The target is YmfJ, an uncharacterized protein from Bacillus subtilis. Its site is a mostly helical surface of aliphatic and aromatic side chains bordered by charged ones, and the binder is a helical minibinder of 83 residues. All structures and binding outcomes here come from computation, not measurement.

Target sequence: MSVLENWDSWKNFLGDRLNYAQDKGMSQDTITDLATEIGSYLANEVESKNEQEKVLADLWSVASKDEQHAIANMMVKLVENNSTH

Starting binder: MSLKERILRAILKVLKVAKKQLKEGKRDKAVDTLTEFYAERFDFSEDEIRELVKYRIDNAGAGFLMNALFSILMVAPSEIEKQ

At the start, binder helix 4 lays F64, L65, M66, L69, F70, I72 and L73 across the site. Helix 1 runs along target L34, I38 and Y41, and helix 3 meets target W10 and F13. Each variant is made from, and compared with, the parent sequence, meaning the best design so far.

## Variant 1

Predicted affinity after G63L+L65G is reduced. Binder L65 packs against target W60 and M75, whereas glycine only grazes target L56 and M75. In the preceding loop, L63 gains a backbone hydrogen bond to target E53, but binder F64 loses its own. Removing the leucine at 65 probably leaves a cavity, although the two mutations are not separated.

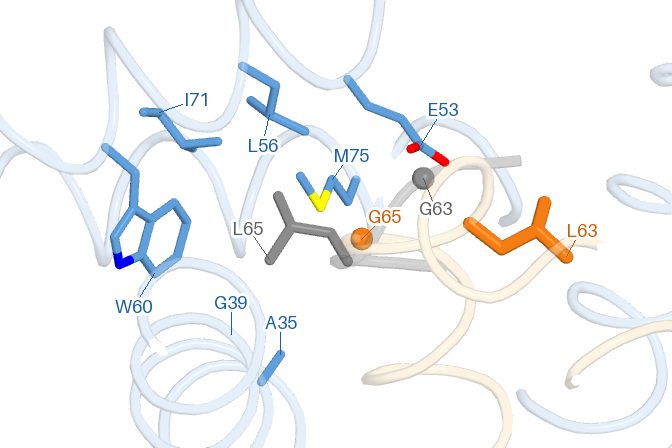
G63L+L65G near target E53, W60 and M75, with old side chains gray, new ones orange and target residues blue. These views use one predicted model apiece and draw its polar contacts as dashes; the text goes by what most predictions agree on, which may be fewer bonds.

## Variant 2

The A39K+L52R+G63S variant is predicted to bind about the same. Binder R52 keeps the leucine's contacts with target L4 and F13, plausibly through its aliphatic stem. Binder K39 stays off the interface and S63 makes only glancing contacts.

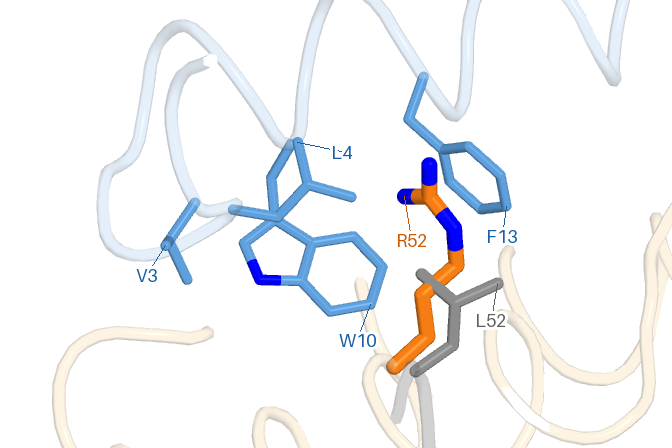
L52R beside target L4, W10 and F13.

## Variant 3

Compared with the parent sequence, K19Y+A76I produces equivalent predicted binding. In helix 1, Y19 trades a salt bridge with target E45 for packing on target L42 and V46. Binder I76 reaches target A21 and I31 as well as M26. The gains and losses may cancel.

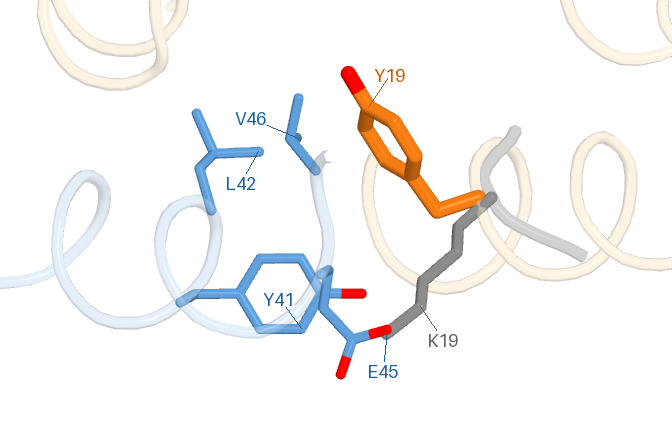
K19Y beside target L42, E45 and V46.

## Variant 4

Predicted affinity for L15M+E51M+F70W goes down. Binder W70 meets the same target W10, F13 and L14 as the phenylalanine, M15 spreads from target Y41 to I38 and L42, and M51 hardly engages. These contacts do not explain the drop, though the larger ring may displace helix 4, where F64 loses its hydrogen bond to target E53.

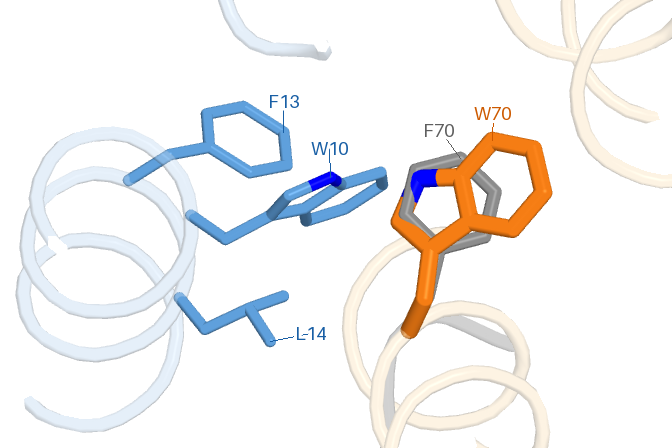
F70W against target W10, F13 and L14.

## Variant 5

As a result of R56M+L65D, computed affinity decreases. Binder D65 keeps target M75 but loses W60, while position 56 gives up only a faint contact. The likely cost is placing a carboxylate among nonpolar side chains.

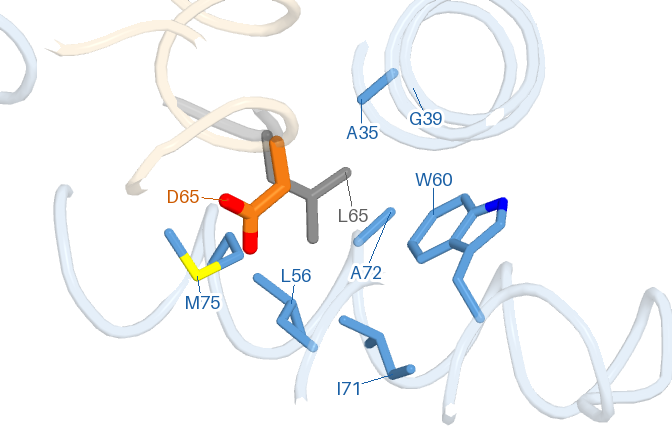
L65D among target L56, W60 and M75.

## Variant 6

The predicted binding outlook for F42E+L52R is positive, and this becomes the parent sequence. Binder loop residue F42 has no steady partner, but E42 forms a salt bridge with target R17. In helix 3, R52 lies on target W10 and F13 instead of L4 and F13, a setting that suits arginine's flat, cationic head. L52R brings no gain within variant 2, which suggests that F42E or the pairing matters.

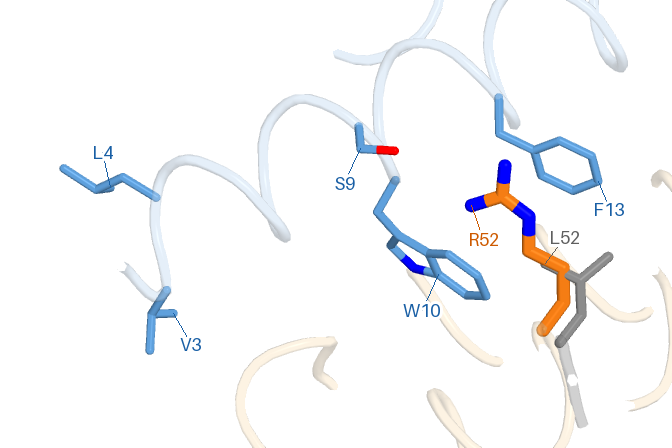
L52R near target S9, W10 and F13.

## Variant 7

Modelled affinity after E51K+R56S+G63S is slightly improved, and all three mutations are carried forward. Binder R56 only brushes target L42, whereas the smaller S56 settles against target W10. Binder S63 touches lightly and K51 has no steady contact. The new packing may help, but its share is not isolated.

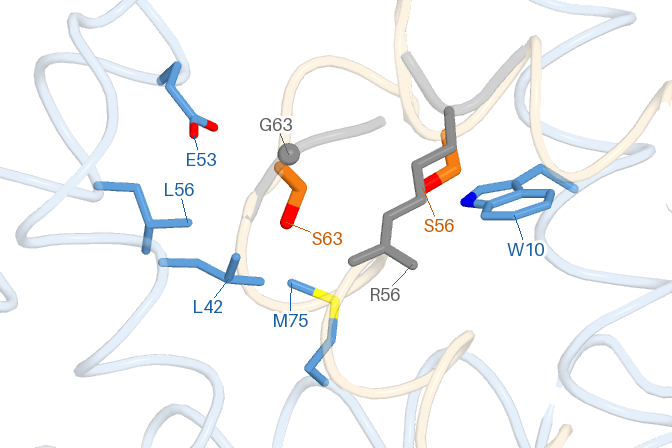
R56S+G63S with target W10, L42 and E53.

## Variant 8

The F64I+F70M variant is predicted to bind far worse. Binder I64 loses target L56 and W60, along with the backbone hydrogen bond to target E53. Binder M70 keeps target F13 but lets go of W10 and L14. Neither replacement appears to fill the space of a phenyl ring.

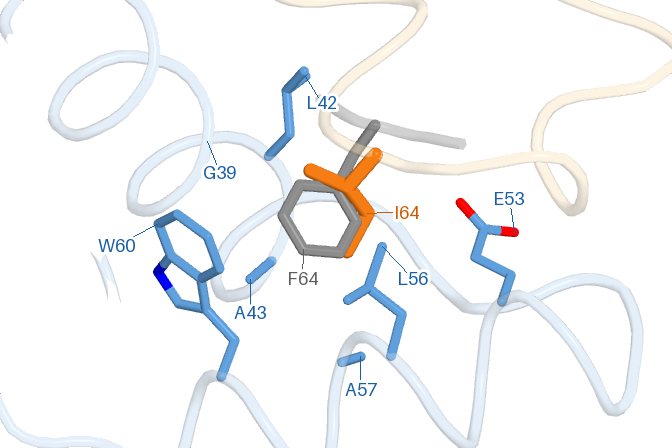
F64I among target G39, L42, L56 and W60.

## Variant 9

Against the parent sequence, E42S+A60Y gives equivalent computed binding. The salt bridge to target R17 disappears, while binder Y60 gains packing on target K49, N50 and E53. Either the two changes offset each other or neither matters much.

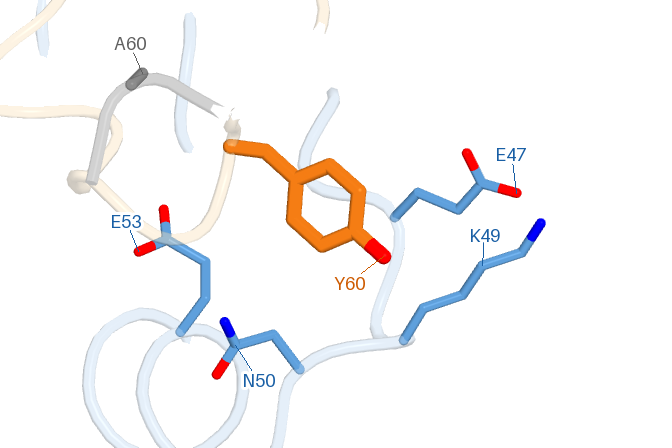
A60Y near target K49, N50 and E53, with the old binder laid onto the new pose.

## Variant 10

Predicted affinity for K19Y+A62T+M74D falls sharply. The binder cannot be placed reliably, so there are no new contacts to read. In the parent sequence, M74 rests on target F13 and A62 skims target E53. Since K19Y is tolerated in variant 3, a charge beside target F13 is a reasonable suspect, though A62T cannot be excluded.

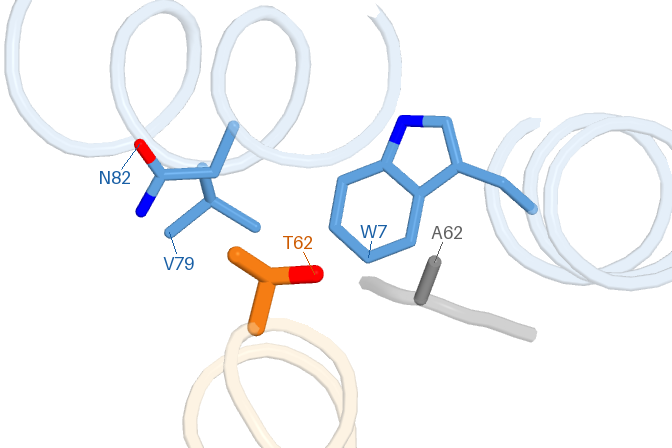
A62T with target W7, V79 and N82, the old binder laid onto the new pose.

## Variant 11

With K16M+G61S+A62H, predicted affinity holds. Binder M16 lies on target Y41 as the lysine does, and loop residues S61 and H62 pick up target W10 and W7. Binder S56 loses target W10, however, and binder R27 approaches the like charge of target K49, perhaps cancelling the gains.

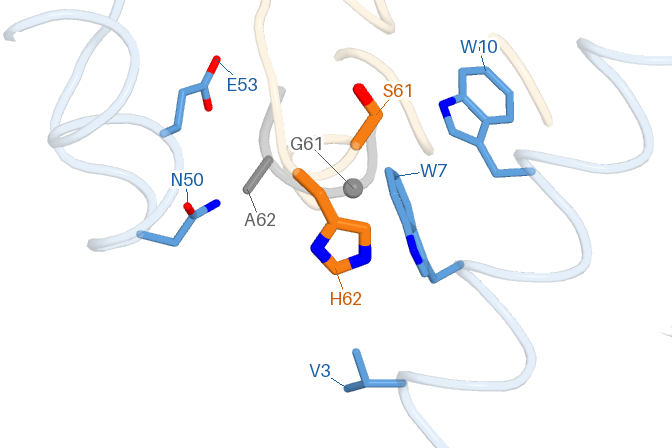
G61S+A62H near target W7, W10 and E53.

## Variant 12

The computed binding outlook for K19H+L69I+I80R is neutral. Binder I69 preserves the packing on target M75 and V76, as suits a conservative swap. Binder H19 exchanges the salt bridge for contact with target L42, and R80 adds a hydrogen bond to the backbone of target K24.

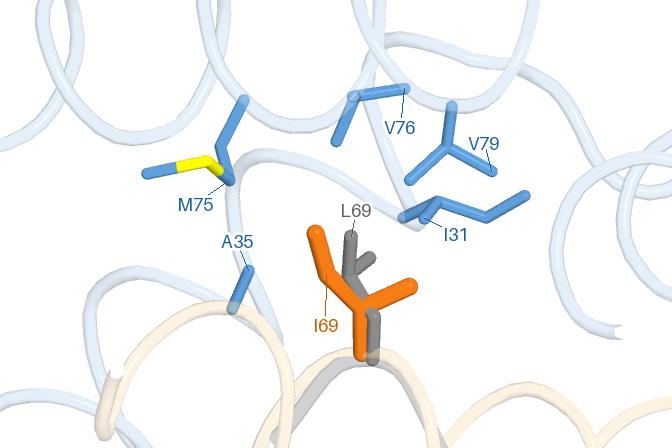
L69I beside target M75, V76 and V79.

## Variant 13

Expected affinity after A60V+A62Y is unchanged. Unlike the alanines, binder V60 packs against target V46, and Y62 against target W7, Q52 and E53. Binder Y62 also gains a backbone hydrogen bond to target E53 as F64 loses one, so the bulkier loop seems to redistribute contacts without net benefit.

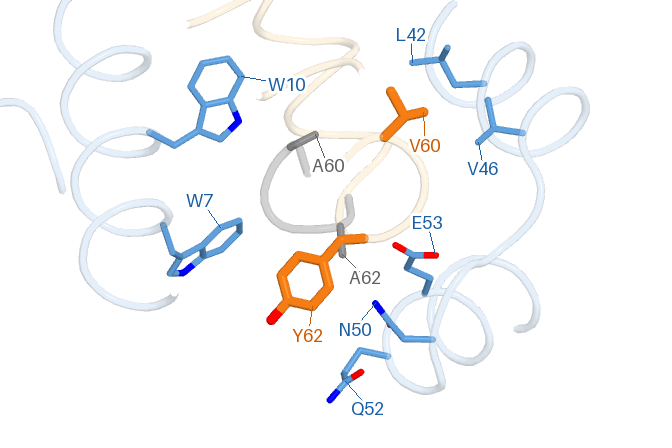
A60V+A62Y near target W7, V46, Q52 and E53.

## Variant 14

The F64Y+M66L variant is predicted to bind worse. Binder Y64 keeps the ring's packing partners, but hydrogen bonds to the backbone of target L56, and the bond to target E53 is lost. Binder L66 no longer reaches target V79. Burying a hydroxyl, shortening residue 66, or both could be responsible.

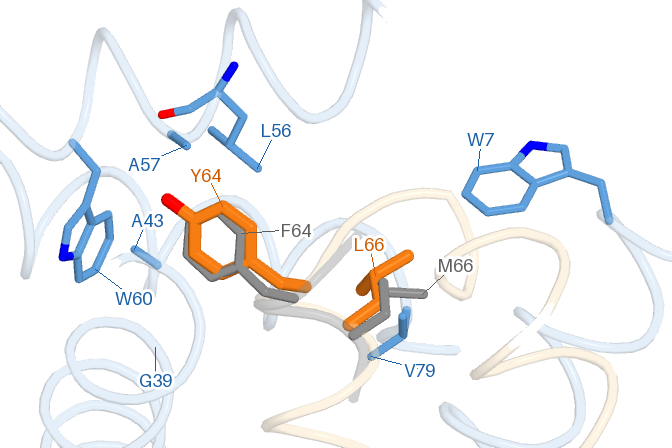
F64Y+M66L among target W7, L56, W60 and V79.

## Variant 15

Relative to the parent sequence, Y55F+I57Q+A68L produces much looser predicted binding. Binder A68 touches only target I38, whereas L68 also presses on target G39, L42, W60 and M75. Helix 1 loses contacts with target M26, T30 and L34, suggesting that the leucine acts as a wedge. Binder F55 keeps its packing, but Q57 loses a backbone hydrogen bond to target K49, which may contribute.

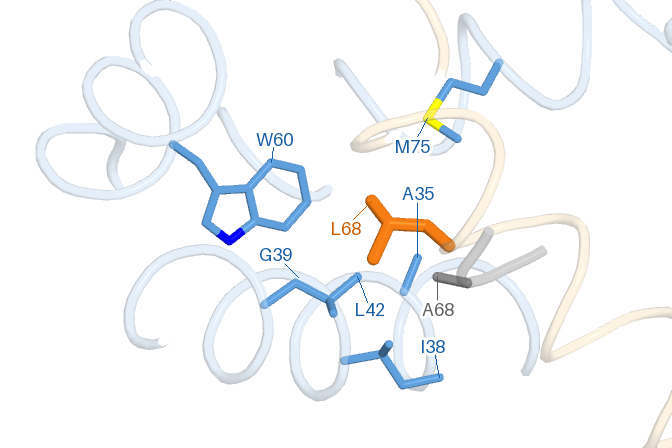
A68L among target I38, G39, L42 and W60.

## Variant 16

Predicted affinity for I11V+K54E stays the same. Binder V11 still reaches target I38 despite being one carbon smaller, and position 54 has no steady target contact with either charge.

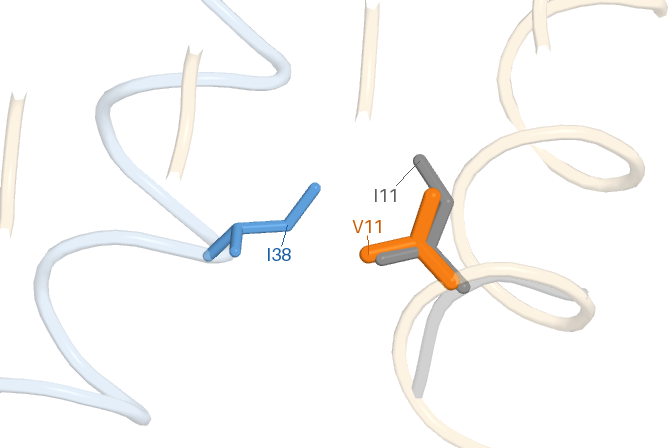
I11V against target I38.

## Variant 17

As a result of I7N+R52H+F70L, modelled affinity decreases greatly. The polar N7 loses target L34, and its helix 1 neighbours also shed contacts. Binder L70 loses target F13, while H52 retains target W10 and F13. Thinner hydrophobic packing in two places is the likely cause.

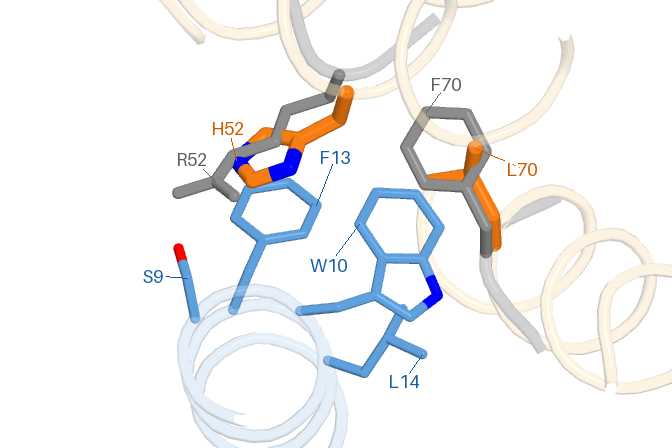
R52H+F70L beside target W10, F13 and L14.

## Variant 18

The predicted binding outlook for K19I+L65F is negative. Binder I19 swaps the salt bridge for target Y41 and V46. Binder F65 adds target L56 and A72 to the leucine's partners, but neighbouring F64 loses its hydrogen bond to target E53. Other variants tolerate losing K19, so crowding at 65 is the likelier explanation.

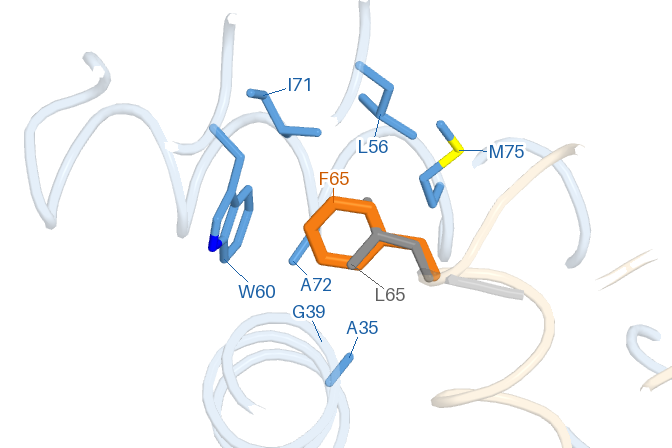
L65F among target L56, W60, A72 and M75.

## Variant 19

Predicted affinity after K19V+E81A is slightly improved, and both mutations are kept. Binder V19 leaves target E45 for a nonpolar contact with target V46, A81 gives up the salt bridge to target K24, and L65 gains target A72. These two peripheral salt bridges appear dispensable, though neither mutation can take the credit alone.

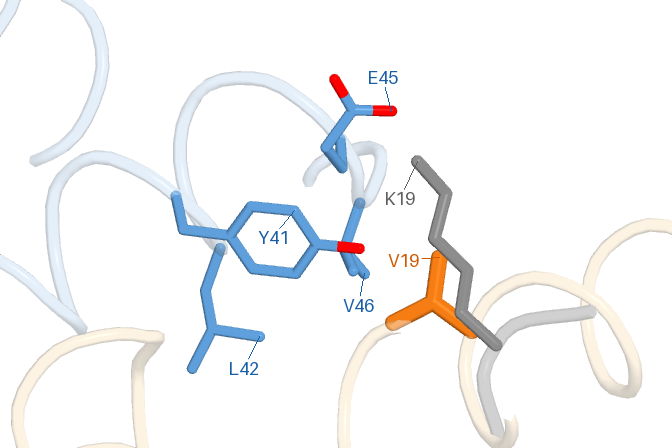
K19V beside target L42, E45 and V46.

## What the target wants

The best design is variant 19, which carries K19V+F42E+E51K+L52R+R56S+G63S+E81A and is predicted to bind far better than the start, with a confidently modelled interface.

Final binder: MSLKERILRAILKVLKVAVKQLKEGKRDKAVDTLTEFYAEREDFSEDEIRKRVKYSIDNAGASFLMNALFSILMVAPSEIAKQ

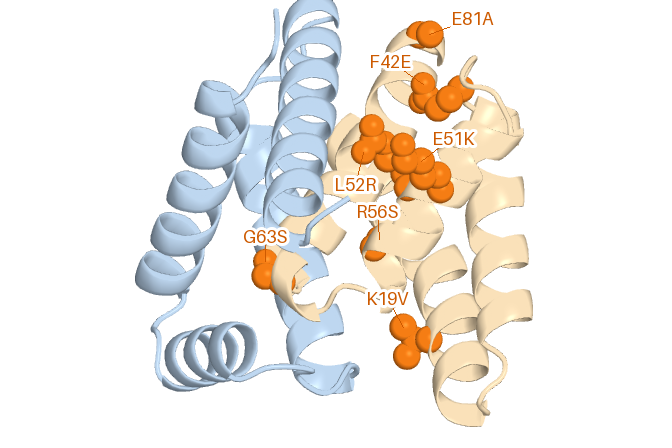
The final complex, with the target pale blue, the binder pale orange and side chains that differ from the start as orange spheres.

The predictions favor a closely fitted hydrophobic face on binder helix 4, though the evidence comes from combined mutations. They prefer phenylalanine at 64 against target L56 and W60, leucine at 65 against target W60 and M75, and phenylalanine at 70 against target W10, F13 and L14. They also support keeping methionine at 66 and 74, a small alanine at 68, and aliphatic residues at 7 and 11 along target L34 and I38.

The predicted gains lie around this core. The favored combination has an acid at binder 42 facing target R17, arginine at 52 and serine at 56 on target W10, and valine at 19 on target V46. Larger side chains at binder 60 to 62 add contacts without predicted benefit. The changes to avoid are charges or polar groups in the hydrophobic face, loss of its phenyl rings, and extra bulk at 65, 68 or 70, even when the larger residue touches more of the target.